# Mutating a nanobody against ribosomal RNA large subunit methyltransferase H

The target is ribosomal RNA large subunit methyltransferase H from the Patescibacteria group.

Target sequence: MLDVTILAVGKIKEKYFAEAISEYAKRLKPYASLKFVELGSIAFKEFSREKAKNDEGKKITSYLDRNGDKYAIILDERGINFSSQKFSKYLQELNKPIVFVVGGAVGLSKEVLERADYIMTLSSFTLPHELARLVLVEQIYRAVAIASNKTYHY

Starting nanobody, numbered sequentially along the chain: EVQLVESGGGLVQPGGSLRLSCAASGFKVSLHGMSWVRQAPGKGLEWIGRIEPNEDTYYNPSLKSLVTISRDNSKNTLYLQMNSLRAEDTATYYCARVRPPYGDDYSDLDAIEYWGQGTTVTVSS

Here is the predicted structure of the unmutated complex.
């Protein structure tokens, strides 16, 4: 049974994203223990962006240090891209709890990137953080569906 | 504990081929970036190439036509196939586990987390 935490900066504001994420989380229940952890974002003007990034980064690395038994996969647009088939195979080969890290509007600090066990991207396109969360949950569901050789049905 | 043990080195004639193996323990080769690096006598380290968990491979452009990196996940083993060997390919060859690449920095020797023990290849008539 897959054990996944999605660690994200900021809350989901739009109801349509929350509802879509909830639907895929529901579909994942037979295959995975899925937990969402939301860290507070820092409101800022442009010239305080670096400070917000570093402060958010410390919250992330503090969580990862307290949860050192988890395999940390950082989502960043410059990370390695996987096909859905290879992502499914990768997740199946991980035999330990996983934490996916999704940054906020200011992006991820160097400290977070250096703490990663792996760095991957969902797309060469830049995605808003709420959409990135939805895509991530959908791709995790797709990965377990591939592993189970199932058709979509309920 | 992470361990990397290379094998398959030895004496080979110019024009010959060799396949080097790297047996890994303490981790799964399928979950990490893995690299080959060599050091010719009296020379610095030269990056050969790497393979990532998604199975993409990246090579030093000067060696690309001569080498192929592969792995066998069931044996937890990384391979380097070398063809058309020349005297200048005489070196100690190392496998290594590397941190994830960022911004297409695949050749960064500073990203090496763990080194193998090395295996020596001598290309001589």
């Amino acid at each position: 049974m897959l054990d996944v935490t999605i660690l994200a900066v900021g809350k989901i504001k739009e109801k349509y994203f929350a509802e879509a994420i909830s639907e895929y989380a529901k579909r994942l229940k037979p295959y995975a223990s899925l937990k969402f952890v939301e860290l507070g974002s820092i409101a800022f003007k442009e010239f305080s962006r670096e400070k917000a990034k570093n402060d958010e980064g410390k919250k992330i690395t503090s969580y990862l240090d307290r949860n050192g038994d988890k395999y940390a996969i950082i989502l960043d647009e410059r990370g390695i891209n996987f096909s859905s088939q290879k992502f499914s195979k990768y997740l199946q080969e991980l035999n330990k709890p996983i934490v996916f890290v999704v940054g906020g509007a200011v992006g991820l600090s160097k400290e977070v990137l250096e703490r990663a066990d792996y760095i991957m991207t969902l797309s060469s396109f830049t995605l808003p953080h709420e959409l990135a969360r939805l895509v991530l949950v959908e791709q995790i569901y797709r990965a377990v569906a591939i592993a189970s050789n199932k058709t979509y049905h309920y | 504990e992470v361990q990397l043990v290379e094998s398959g080195g030895g004496l080979v004639q110019p024009g010959g081929s060799l396949r080097l193996s790297c047996a890994a323990s303490g981790f799964k080769v399928s979950l990490h970036g893995m690299s080959w690096v060599r050091q010719a006598p009296g020379k610095g380290l030269e990056w050969i190439g790497r393979i990532e968990p998604n199975e993409d491979t990246y090579y030093n452009p000067s060696l690309k036509s001569l080498v192929t990196i592969s792995r066998d996940n069931s044996k937890n083993t990384l391979y380097l196939q070398m063809n058309s060997l020349r005297a200048e390919d005489t070196a100690t060859y190392y496998c290594a586990r590397v941190r994830p690449p960022y911004g297409d920095d695949y050749s960064d020797l500073d990203a090496i987390e763990y080194w193998g023990q090395g295996t020596t290849v001598t290309v001589s008539s």

All structures and binding effects here are computed predictions, not measurements.

## 1. S30R+Y102W+G103D

Binder Ser30 hydrogen-bonds to target Glu93. Binder Tyr102 hydrogen-bonds to target Asp76 and lies against Leu113 and Arg78, which binder Gly103 grazes. What would you expect from S30R+Y102W+G103D?

Expect weaker binding, so the starting design remains the running best. No reliable pose emerges to explain the loss.

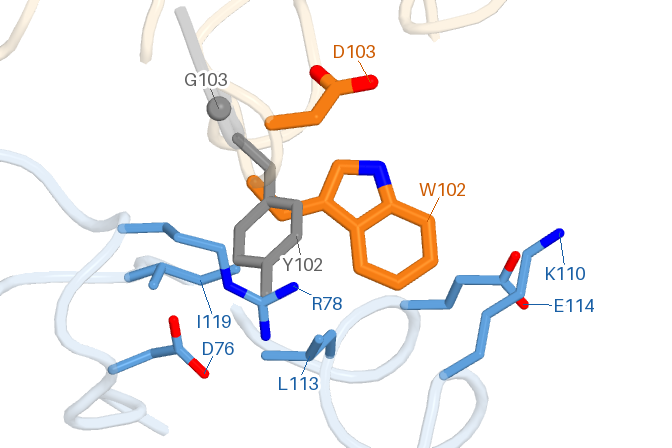
Y102W+G103D near target Asp76, Arg78 and Leu113, with old side chains gray, new ones orange and target residues blue. The close-ups each come from a single predicted structure, whose polar contacts are dashed; only those that persist from model to model count as bonds in the text.

## 2. L31K+E52M+P100I

Binder Leu31 rests against target Tyr90, Glu93 and Leu94, binder Glu52 hydrogen-bonds to target Tyr118, and binder Pro100 contacts target Tyr118 and Ile119. Does L31K+E52M+P100I impair binding?

Yes, predicted binding is greatly impaired. The pose is uncertain, but placing charged lysine on a largely hydrophobic patch may contribute.

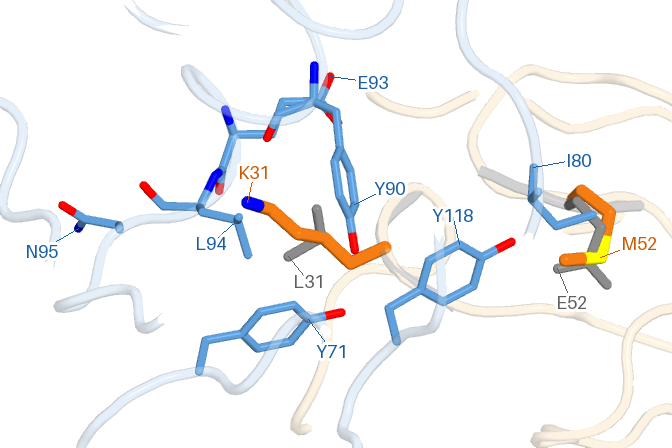
L31K+E52M laid onto the earlier design's pose, near target Tyr90, Leu94 and Tyr118.

## 3. V29I+Y102R

Binder Val29 has no stable target contact, while Tyr102 meets target Asp76, Arg78 and Leu113. Does V29I+Y102R help or harm binding?

It harms predicted binding. Without a dependable pose, the contacts offer no explanation.

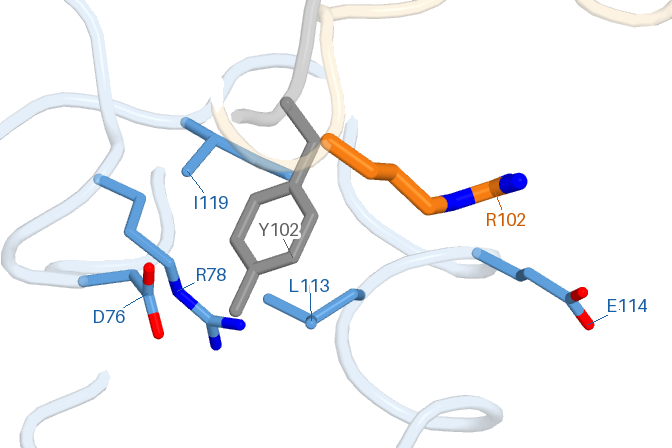
Y102R near target Asp76, Arg78 and Leu113.

## 4. K28L+N54G+A111S

Binder Lys28 hydrogen-bonds to target Glu93's backbone. Binder Asn54 lies against target Ile80 and Phe82 and hydrogen-bonds to Asn81 and Lys86, while binder Ala111 makes no lasting contact. Would K28L+N54G+A111S tighten or loosen the grip?

Loosen it greatly, the prediction says. The variant cannot be placed reliably, though removing hydrogen-bonding side chains is a plausible cause.

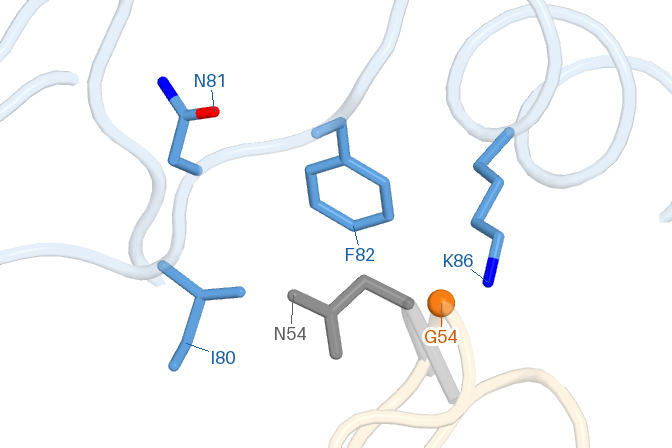
N54G laid onto the earlier design's pose, near target Ile80, Asn81, Phe82 and Lys86.

## 5. L31W+Y58D+G103W

Binder Leu31 sits against target Tyr90, Glu93 and Leu94. Binder Tyr58 and Gly103 brush target Ile80 and Arg78, respectively. Does L31W+Y58D+G103W push affinity up or down?

Down, as computed. Tryptophan may be too bulky for the leucine's site, but the pose is too uncertain to tell.

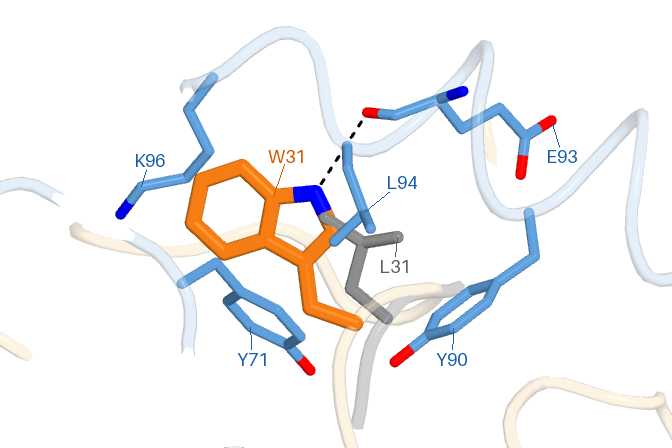
L31W near target Tyr71, Tyr90, Glu93 and Leu94.

## 6. S30M+P53A

Binder Ser30, in CDR1, hydrogen-bonds to target Glu93. Binder Pro53, in CDR2, nestles against target Phe82, Tyr90 and Tyr118. How does S30M+P53A bind compared with the running best?

It is predicted to bind more tightly and becomes the running best. Met30 lies along target Lys89 and Glu93, Ala53 keeps the aromatic contacts, and binder Leu31's backbone hydrogen bond moves from target Tyr71 to Tyr90. Methionine may cover the charged residues' carbon stems, while alanine may let CDR2 settle.

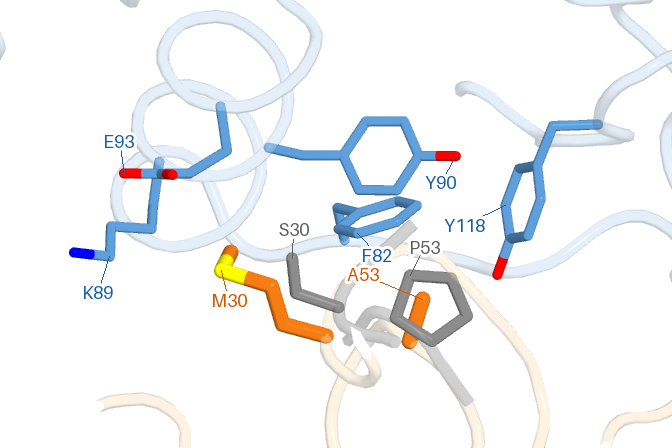
S30M+P53A near target Phe82, Lys89, Tyr90, Glu93 and Tyr118.

## 7. H32K+G33S+L109I

Binder His32, Gly33 and Leu109 make no consistent target contact. What would you expect from H32K+G33S+L109I?

Expect stronger binding, and all three mutations carry forward. Lys32 reaches target Tyr71 and hydrogen-bonds to Asp117's backbone, Ser33 grazes target Tyr118, and Ile109 remains unengaged. The backbones of binder Leu31 and Ala53 gain hydrogen bonds to target Tyr71 and Tyr118, respectively. These gains probably outweigh a hydrogen bond lost between binder Tyr102 and target Arg78.

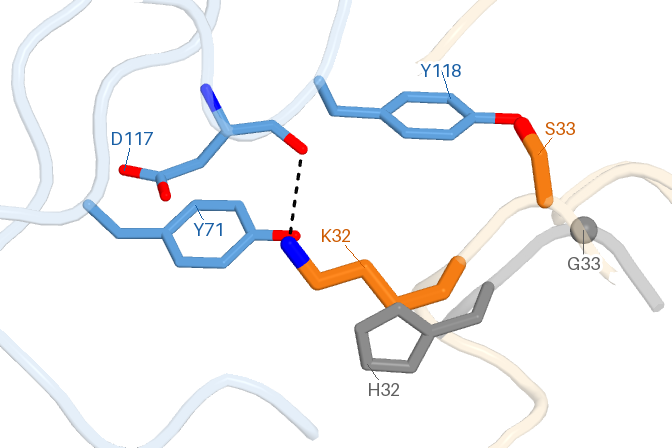
H32K+G33S near target Tyr71, Asp117 and Tyr118.

## 8. L31V+S33T

Binder Leu31 contacts target Tyr90, Glu93 and Leu94, its backbone bonding to Tyr71 and Tyr90. Binder Ser33 skims target Tyr118. Does L31V+S33T impair binding?

Yes, severely, by prediction. Thr33 still skims Tyr118, but Val31 loses the Glu93 contact and Tyr90 hydrogen bond. Binder Lys28 also loses a salt bridge to target Glu93, and Met30 leaves target Lys89. Shorter, beta-branched valine may shift CDR1, at a cost that new polar contacts elsewhere do not repay.

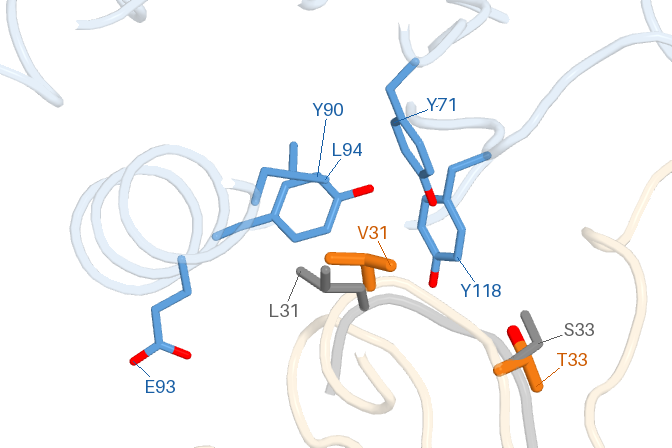
L31V+S33T near target Tyr71, Tyr90, Leu94 and Tyr118.

## 9. S33P+A53V

Binder Ser33 brushes target Tyr118. Binder Ala53 meets target Phe82, Tyr90 and Tyr118, its backbone hydrogen-bonding to the last. Does S33P+A53V help or harm?

It harms predicted binding greatly. Pro33 loses touch with the target, and Val53 keeps the aromatic contacts without the hydrogen bond. CDR1 contacts also slip, although CDR2 gains salt bridges. Valine may crowd the rings, or proline may distort its loop.

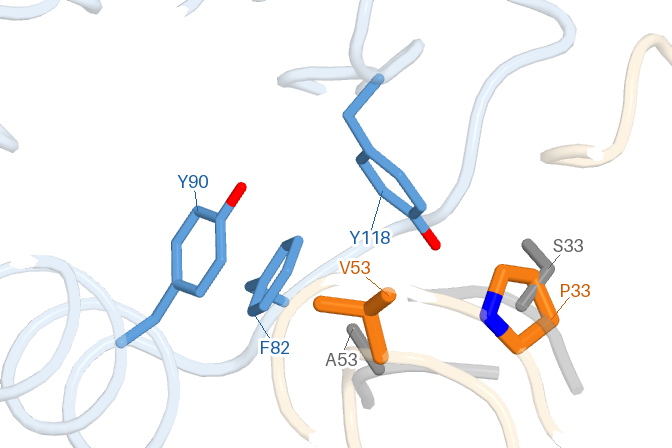
S33P+A53V near target Phe82, Tyr90 and Tyr118.

## 10. P101L+E113Q

In the binder's CDR3, Pro101 rests on target Ile80 and Glu113 has no steady target partner. Would P101L+E113Q tighten or loosen the grip?

Tighten it, as modelled, making this the running best. Leu101 only grazes target Ile119 and Gln113 remains unengaged, but binder Pro100 gains contact with target Ala116 and Asp117. Replacing the neighboring proline may help Pro100 seat itself, though the charge change could also matter.

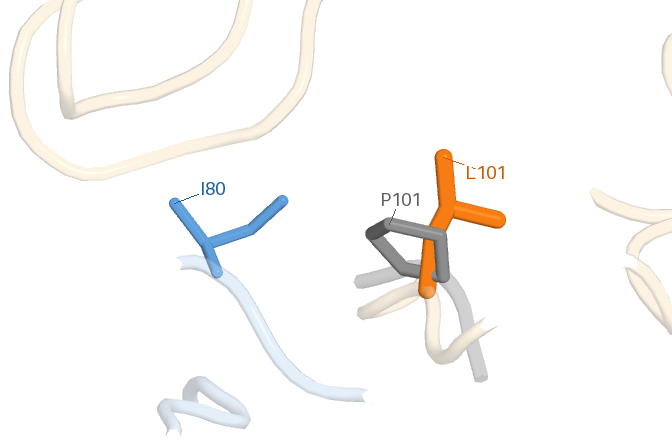
P101L near target Ile80.

## 11. K28H+M30E

Binder Lys28 holds target Glu93 through a salt bridge and a hydrogen bond, while Met30 covers target Lys89 and Glu93. Does K28H+M30E push affinity up or down?

Sharply down, in the prediction. His28 makes no stable contact, and Glu30 puts a negative charge beside Glu93. Attraction has probably given way to repulsion.

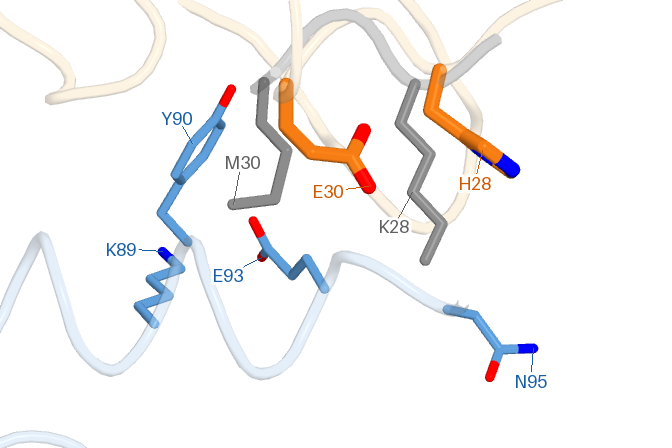
K28H+M30E near target Lys89, Tyr90 and Glu93.

## 12. V29I+Y102A+I112V

Binder Tyr102 now lies against target Arg78, Leu113 and Ile119, while binder Val29 and Ile112 lack persistent contacts. How does V29I+Y102A+I112V bind compared with the running best?

About equally, by prediction, so it is not kept. Ala102 retains only target Ile119, and binder Pro100 leaves target Asp117. The tyrosine ring apparently adds little in this background.

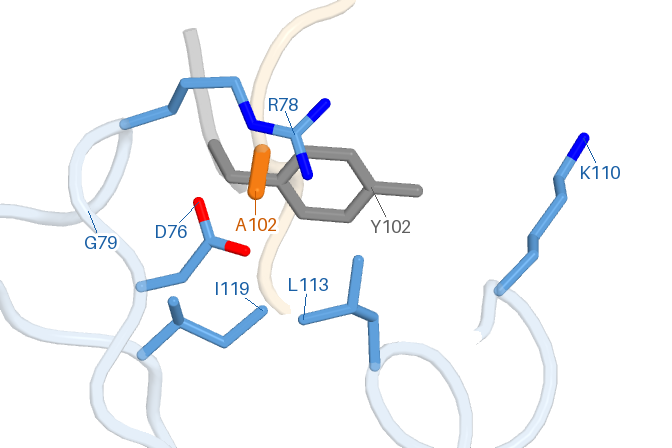
Y102A near target Arg78, Leu113 and Ile119.

## 13. E55D+Y102R

Binder Glu55 forms a salt bridge with target Lys86, and Tyr102 contacts target Arg78, Leu113 and Ile119. What would you expect from E55D+Y102R?

Expect roughly unchanged binding, so the running best stays. Asp55 preserves the bridge. Arg102 pairs with target Asp76 but approaches positively charged Arg78, effects that may cancel. Y102R accompanies a predicted loss in variant 3, so its effect may depend on the surrounding sequence.

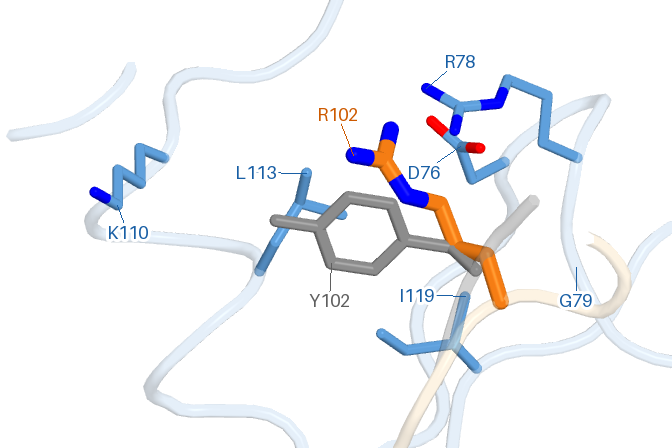
Y102R near target Asp76, Arg78 and Ile119.

## 14. M30S+K32Y

Binder Met30 lies along target Lys89 and Glu93, and Lys32 hydrogen-bonds to target Asp117's backbone. Does M30S+K32Y impair binding?

Yes, predicted binding weakens. Ser30 hydrogen-bonds to target Glu93, while Tyr32 contacts target Tyr71 and bonds to Asp117. However, binder Leu31 and Asn54 lose backbone hydrogen bonds to target Tyr90 and Lys86, respectively, suggesting a poorer fit for both loops.

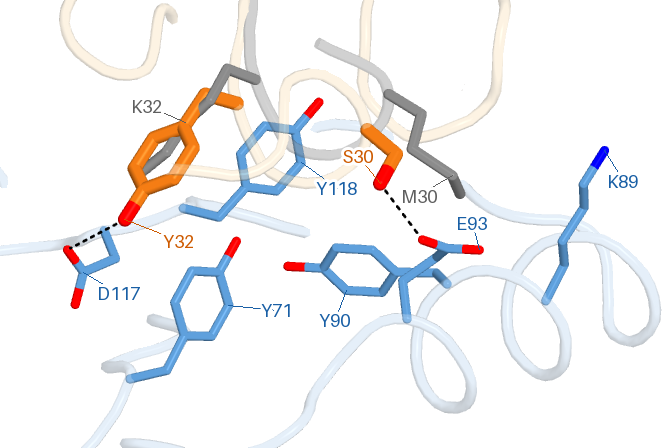
M30S+K32Y near target Tyr71, Lys89, Glu93 and Asp117.

## 15. E55Y+Y58R

Binder Glu55 pairs with target Lys86, and Tyr58 lightly touches target Ile80. Does E55Y+Y58R help or harm?

It does large harm to predicted binding. Tyr55 rests against Lys86 without a salt bridge, Arg58 finds no steady partner, and binder Pro100 leaves target Ala116. Losing the charge pair is a likely contributor, though neither mutation is tested alone.

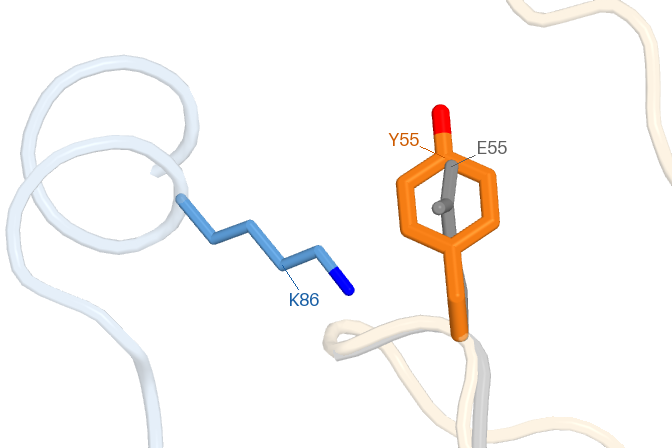
E55Y near target Lys86.

## The best design and what this target wants

Variant 10 is the overall best, carrying S30M+H32K+G33S+P53A+P101L+L109I+E113Q. It is predicted to bind far better than the start, with a confidently modelled interface.

Final sequence: EVQLVESGGGLVQPGGSLRLSCAASGFKVMLKSMSWVRQAPGKGLEWIGRIEANEDTYYNPSLKSLVTISRDNSKNTLYLQMNSLRAEDTATYYCARVRPLYGDDYSDIDAIQYWGQGTTVTVSS

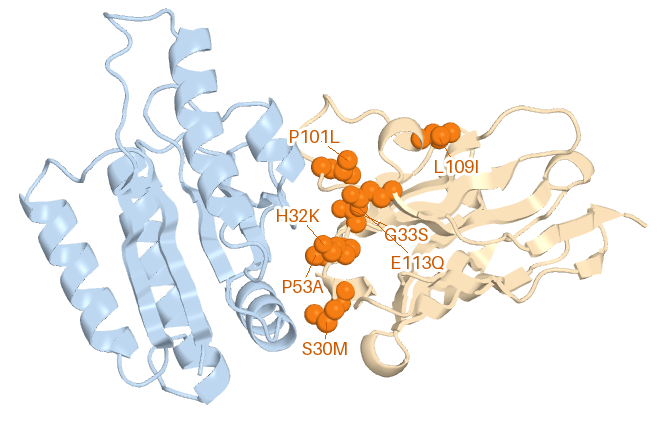
The final complex, with the target pale blue, the binder pale orange and side chains that differ from the start as orange spheres.

Because the mutations come in groups, individual preferences are inferences. In the binder's CDR1, the predictions favor positive Lys28 beside target Glu93, long nonpolar Met30 across target Lys89 and Glu93, hydrophobic Leu31 against target Tyr90 and Leu94, and Lys32 reaching target Asp117's backbone.

In CDR2, they favor small Ala53 against target Phe82, Tyr90 and Tyr118, flanked by hydrogen-bonding Glu52 and Asn54, with either acidic residue at 55 facing target Lys86. In CDR3, Pro100 supplies a compact nonpolar contact along target residues 116 to 119, while binder position 102 tolerates alanine or arginine in the improved background.

The predictions disfavor variants that put an acid next to target Glu93, replace binder Leu31 with a charged, bulky or beta-branched residue, combine Pro33 with Val53, strip the side chain from Asn54, or remove the negative charge facing target Lys86.